# Tuning a nanobody against a Pelobates pyrin domain-containing protein

The target is a pyrin domain-containing protein from Pelobates, possibly a single domain of it.

Target sequence: MARTTRGLILSALEDLLEVDFRRFKNHLNDATIITGFGPIPRGRLENADRMDTANIVYNHFSERNSLIATIITLEAIDQRSLADRLRNEIPANYQADLR

Starting nanobody, numbered sequentially along the chain: QVQLVETGGGLVQAGGSLRLSCAASGNILSTYDMGWFRQAPGKQRELVAAILPEGLTFYADSVKGRFTISRDNTKGSVYLQMNSLKPEDTAVYYCAAGDPRPGSLEFDYWGRGTQVTVSS

Predicted starting complex, target first:
Amino acid sequence: MARTTRGLILSALEDLLEVDFRRFKNHLNDATIITGFGPIPRGRLENADRMDTANIVYNHFSERNSLIATIITLEAIDQRSLADRLRNEIPANYQADLR
Amino acid sequence: QVQLVETGGGLVQAGGSLRLSCAASGNILSTYDMGWFRQAPGKQRELVAAILPEGLTFYADSVKGRFTISRDNTKGSVYLQMNSLKPEDTAVYYCAAGDPRPGSLEFDYWGRGTQVTVSS
């Protein structure tokens, strides 16, 4: 089964300890991760579980940008092992316009 | 209009190295996803490496540890350093660019390609 962008994000968040998941959400609220996209407001995140948060990230940044924002945020909270695992999945999701 | 021109291909023995260059028009390296694809005879074109405006890099599993993508925004160029080359790396290598603003993971602009041949 092909991996979806939302599914890749969720899988990474499911592997975070609760304290690190809170740090992930705090970074999304505190930072401009990608130029042109503002921080995600606290009210959207404070009671969001991992599935909710994956959906929020996907919708806030959209497809390509949501993957990149997730990787950057994982690195920022010192989750380099998870960031690298997600980074390794990305090449299969790039599309060549070969028509 | 985006134009991409690859250079640096050639014939090299297995274990050798080559450096591919891609000249990109229009000062796009700070705003576009840039990538190298390759296509061997009888095979589908595959992503080799990508470098994003944010500075992140991505590699196909088959080239990790051997290939390095980089860029020089001042010269408007993207590079692929290919080390420890194997006969299975033989292919036409294409530089590609994709506008990330739609939020897609797509490359829309393509160079003509440069041949890399690795002899055993």

The effect of each mutation is inferred from a predicted complex, so structures and outcomes alike are computed, not measured.

## CDR2 and CDR3 against the target's helices

The first design pairs F58Y in CDR2 with L105I in CDR3 and comes out far behind the starting sequence in the prediction. Binder F58 originally lies against target I68, I71, R87, I90 and P91. Binder L105 touches target E63, R64, N93 and Y94, and shares a backbone hydrogen bond with Q95. The mutant has no reliably placed complex, so either the added hydroxyl or isoleucine's different branching could be responsible.

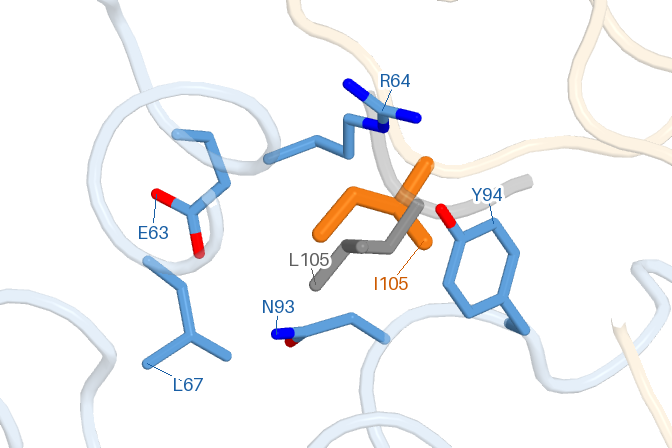
L105I among target E63, R64, L67, N93 and Y94, with the old side chain gray, the new one orange and the target's residues blue. Each close-up shows one of several predicted models, with close polar atoms joined by dashes; a bond that most other predictions lack is treated as absent in the text.

L56F, in CDR2, is predicted to destabilize the complex severely. The leucine rests on target I68, while the phenylalanine version finds no convincing binding position. Both side chains are hydrophobic, and the original contact does not explain the loss.

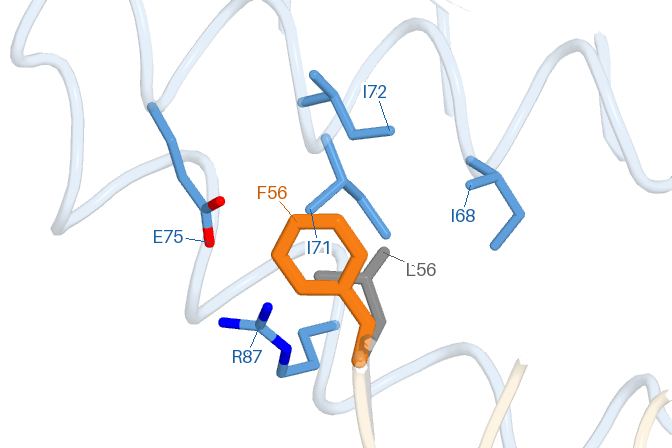
L56F laid onto the parent's pose, near target I68, I71, I72, E75 and R87.

E54K/P100G also falls far behind in the prediction. Binder E54 forms a salt bridge with target R64 and touches I68 and I72, while binder P100 leans on the same arginine. The mutant's placement is uncertain. Lysine would bring a positive charge toward R64, and glycine could loosen CDR3, but their effects cannot be separated.

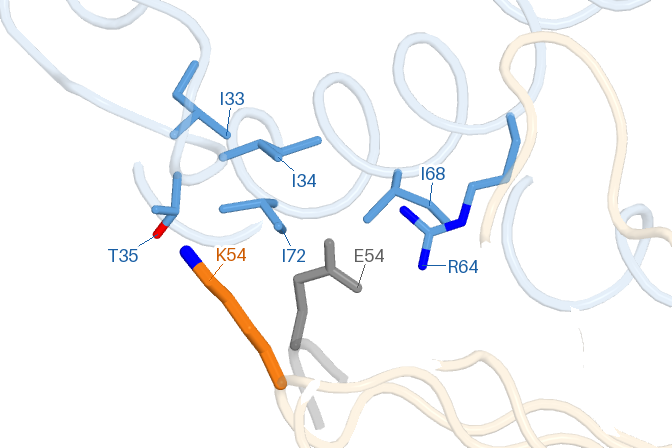
E54K overlaid on the parent's pose, with target residues including I34, R64, I68 and I72.

With P53I/Y59L, both in CDR2, the predicted complex is much less stable. Binder P53 only grazes target R64, as binder Y59 does target P91, yet the mutant no longer docks convincingly. Such light contacts suggest that the cause lies in the loop's shape.

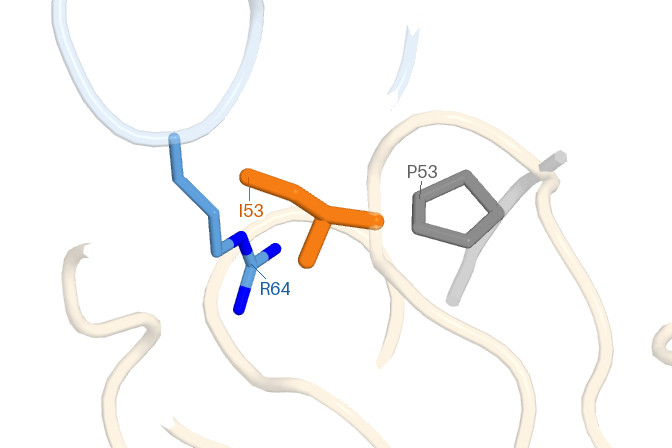
P53I beside target R64.

P100T, in CDR3, comes out ahead in the prediction and becomes the parent sequence for the next design. Threonine sits against target R64 just as proline does, so the contacts do not explain the gain. Replacing proline frees the backbone and adds hydrogen-bonding groups, which may help the loop settle.

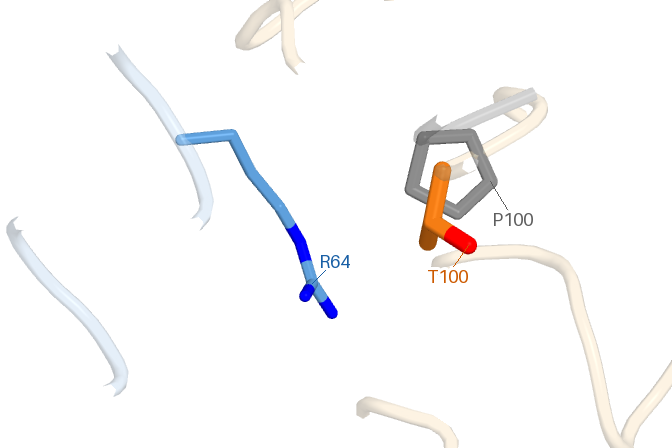
P100T next to target R64.

F58K/D108M is predicted to destabilize the new parent's complex greatly. Methionine removes the binder's negative charge near target D97, which would ordinarily relieve repulsion. Lysine, however, puts a charge where binder F58 meets target I68, I71, I90 and the positive R87. That mismatch is a plausible cause, although the mutant yields no dependable structure to check.

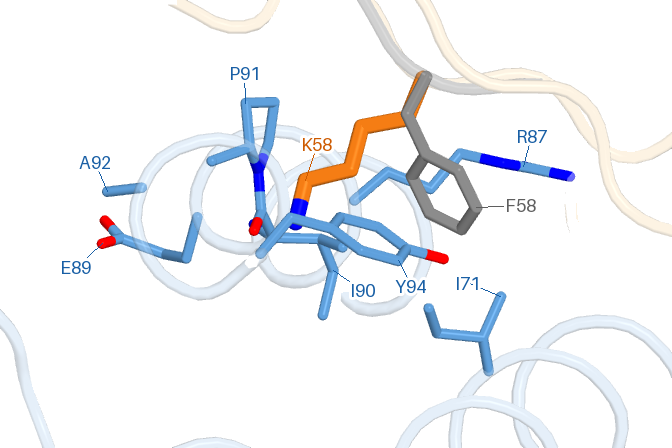
F58K laid onto the parent's pose, with target residues including I71, R87, I90 and P91.

## The surfaces around target Y94 and I68

The CDR3 pair L105I/F107Y lands far behind the parent sequence in the prediction. Binder I105 keeps target R64 and Y94 but loses N93 and the backbone hydrogen bond to Q95. Binder Y107 still touches Y94 but gives up its backbone bonds to target Q95 and D97, and binder F37 and E106 lose contacts too. Together, two conservative-looking mutations appear to peel this stretch away from the target's C-terminal end.

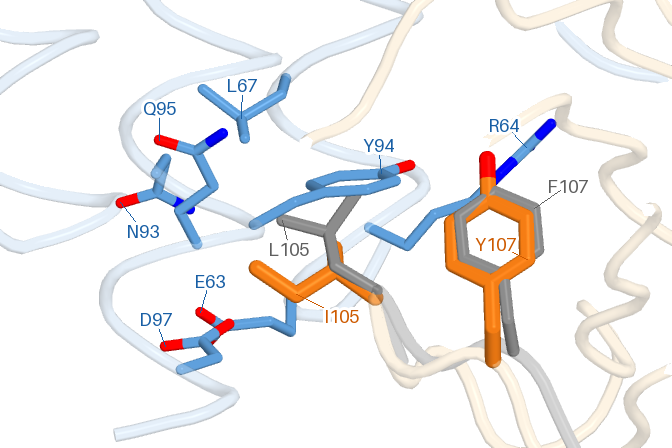
L105I/F107Y with target E63, R64, L67, N93, Y94, Q95 and D97.

L56F/L105F is predicted to stabilize the complex, and both mutations join P100T in the parent sequence. Binder F56 keeps leucine's contacts with target I68 and I71 and adds I72 and R87, while neighboring binder F58 lets go of I68 and I71. Binder F105 loses the backbone bond to target Q95 but reaches E63, L67 and I90 as well as R64, N93 and Y94.

The larger rings probably cover these surfaces more fully, though neither can take the credit alone. L56F by itself falls far behind on the starting sequence, so its effect seems to depend on the accompanying L105F, P100T or both.

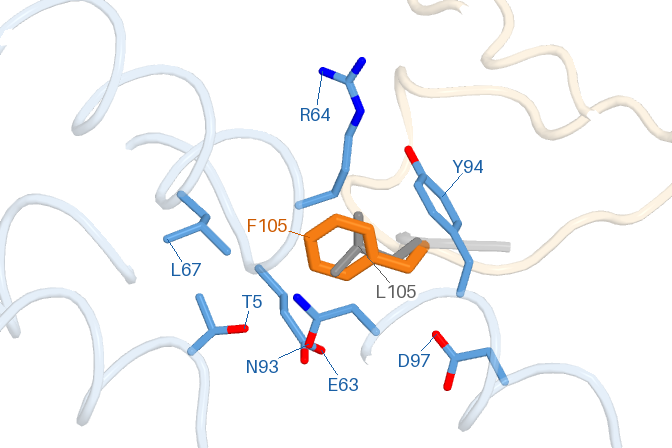
L105F surrounded by target residues including E63, R64, L67, N93 and Y94.

## The loops around target R64

E54Y puts the design far behind in the prediction. The parent's glutamate touches target I34 and I68 and pairs with R64. Tyrosine is bulkier and cannot make that salt bridge, and either difference may be why no clear binding arrangement emerges.

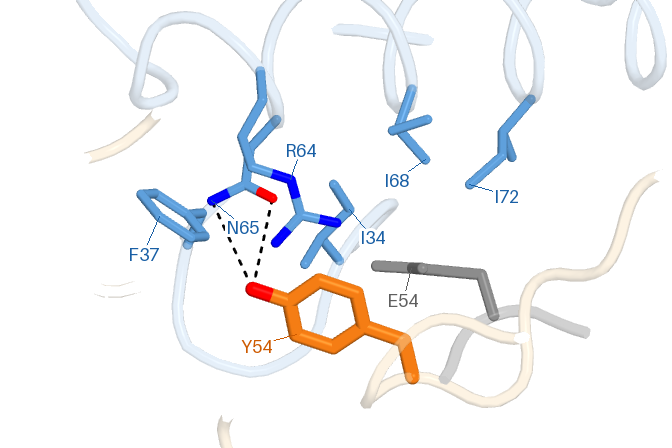
E54Y near target I34, F37, R64, N65, I68 and I72.

G98S/P102G, in CDR3, moves ahead in the prediction, and both mutations are carried forward. Binder position 98 has no consistent target contact before or after, and position 102 loses a faint touch on target S62. Elsewhere, binder A50 replaces binder D33 in packing against target Y94. The benefit may be indirect, through a change in where the loop can bend.

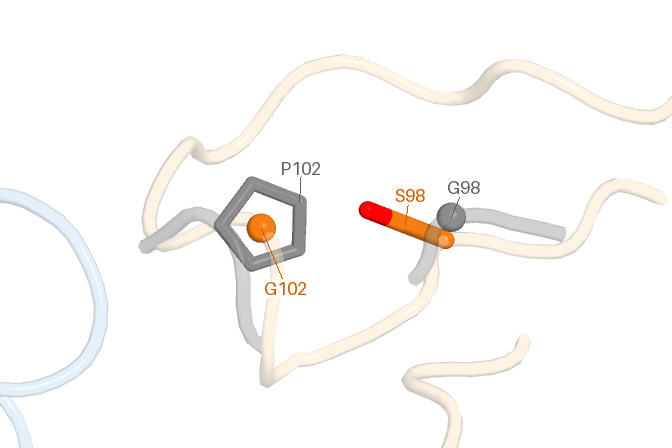
G98S/P102G, with no target residue near enough to draw.

A large predicted destabilization follows D33M in CDR1. Binder D33 makes a salt bridge to target R64 and a hydrogen bond to Y94, and the mutant cannot be placed reliably. Methionine has no carboxylate, which suggests that these polar interactions matter.

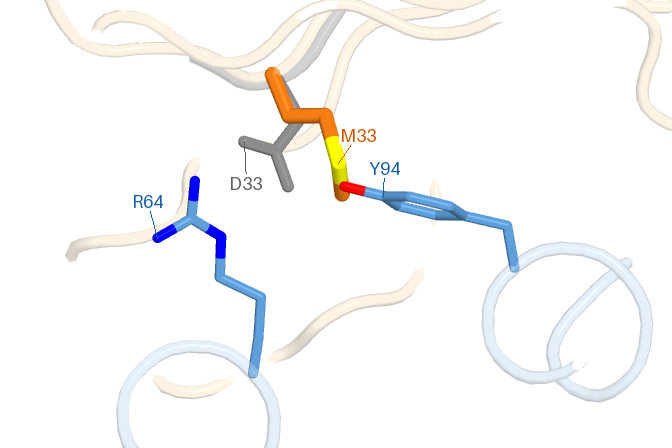
D33M overlaid on the parent's pose, beside target R64 and Y94.

L52P, in CDR2, trails the parent sequence by a wide margin in the prediction. Leucine contacts target I68, whereas the proline version has no trustworthy docked structure. Proline is shorter and constrains the backbone, so it may both remove the contact and distort the loop.

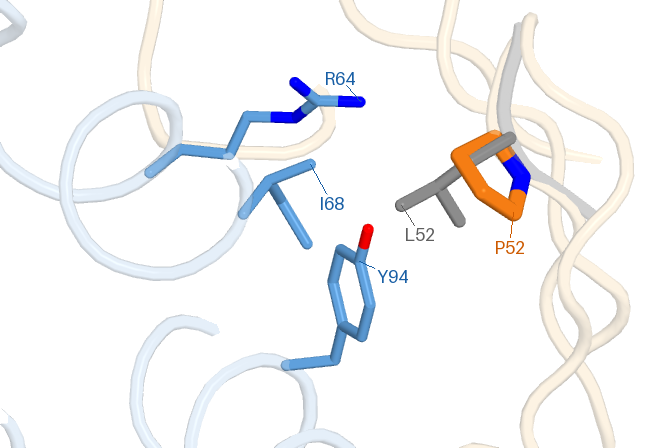
L52P laid onto the parent's pose, near target R64, I68 and Y94.

D33S/G103E is predicted to destabilize the complex heavily. Serine cannot keep binder D33's salt bridge to target R64. Binder G103 hydrogen-bonds backbone to backbone with target E63 and R64, a close approach where glutamate could crowd the site or be repelled by E63. With the mutant's position unresolved, either mutation could be the cause.

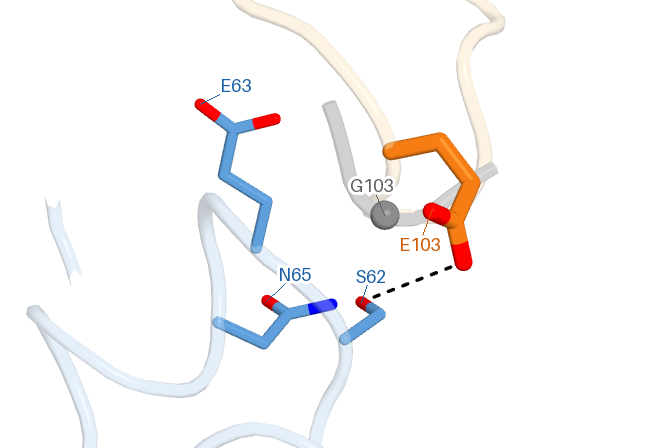
G103E beside target S62, E63 and N65.

G103T/F105G likewise comes out far behind in the prediction. Threonine adds a branched side chain where the binder's backbone meets target E63 and R64, and glycine removes the ring that reaches target L67, I90 and Y94. No convincing complex forms, and both changes could contribute.

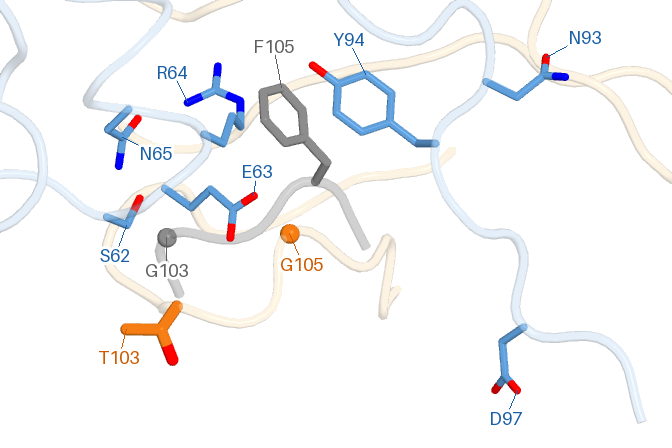
G103T/F105G with target residues including E63, R64, N93 and Y94.

## The rim and center of the interface

Y59L alone comes out about level in the prediction, and the parent sequence keeps its tyrosine. Leucine loses the faint contact with target P91, and packing on target Y94 shifts from binder A50 back to binder D33. This tolerance points to P53I as the likelier problem in P53I/Y59L, although that design has a different parent.

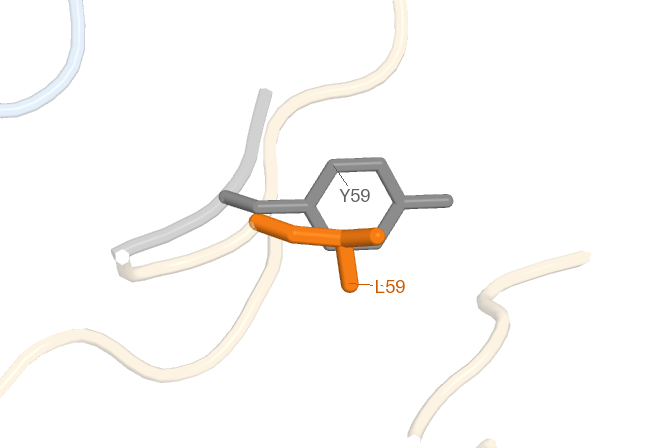
Y59L, with no target residue close enough to show.

E54D is predicted to destabilize the complex sharply. Glutamate pairs with target R64 and lies against I34, I68 and I72, but aspartate holds no steady contact. The hydrogen bonds from binder R45 and L47 to target Q95 also disappear. The charge is unchanged and the side chain is just one methylene shorter, so reach appears to be essential here.

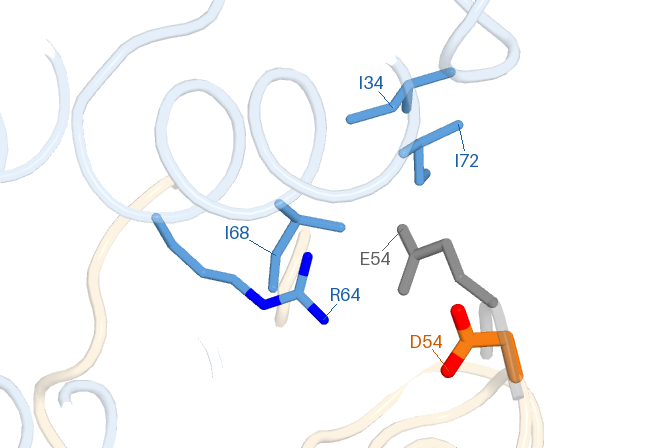
E54D with target I34, R64, I68 and I72.

D33W/F105Y drops far behind in the prediction. Tryptophan replaces the small acid serving target R64 and Y94 with a large neutral ring, while tyrosine adds a hydroxyl to the ring that contacts target L67 and I90. The mutant has no reliable placement. Given D33M, losing the aspartate may be enough, so the effect of F105Y stays open.

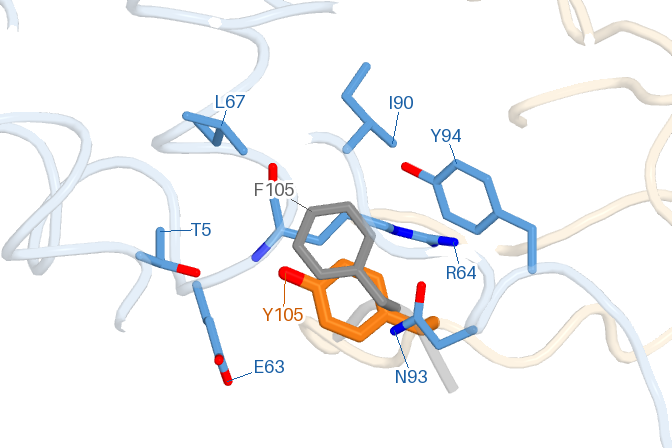
F105Y among target residues including E63, R64, L67, I90 and Y94.

For S98R/F105G, the prediction is a greatly destabilized complex. Binder S98 has no steady target contact, but binder F105 spans target E63, R64, L67, I90, N93 and Y94. Both designs containing F105G lack a credible docked structure, which fits an important role for the ring, though arginine could also disturb CDR3.

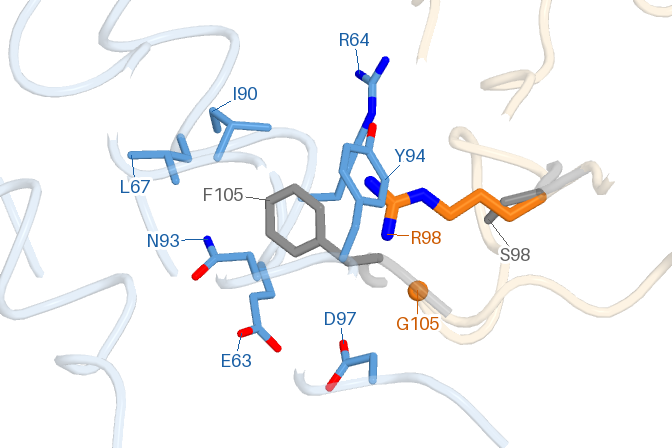
S98R/F105G laid onto the parent's pose, with target residues including R64, L67, I90 and Y94.

## The interface as a whole

The best design carries L56F/G98S/P100T/P102G/L105F. It comes out far ahead of the starting sequence in the prediction, with a confidently modelled interface.

Final sequence: QVQLVETGGGLVQAGGSLRLSCAASGNILSTYDMGWFRQAPGKQRELVAAILPEGFTFYADSVKGRFTISRDNTKGSVYLQMNSLKPEDTAVYYCAASDTRGGSFEFDYWGRGTQVTVSS

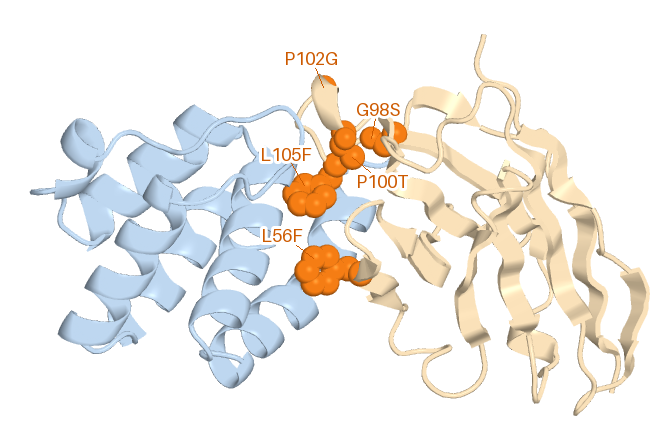
The whole final complex, with the target pale blue, the binder pale orange and the side chains that differ from the start as orange spheres.

The predictions favor a binder that meets target R64 with acidic side chains: aspartate at 33, which also hydrogen-bonds to target Y94, and the longer glutamate at 54. Beside the same arginine, they prefer threonine to proline at binder position 100 and retain glycine at 103, where the backbones meet.

They also favor broad hydrophobic coverage. Binder L52 and F56 cover the helix bearing target I68, binder F58 lies on target R87, I90 and P91, and binder L47, F105 and F107 gather around target Y94. The phenylalanines at 56 and 105 are supported only as a pair, as are binder S98 and G102.

The clearest things to avoid are removing the acid at binder position 33, shortening or neutralizing E54, and placing proline at 52. Paired mutations also caution, less directly, against replacing binder P53, F58 or G103, and against isoleucine or glycine at 105.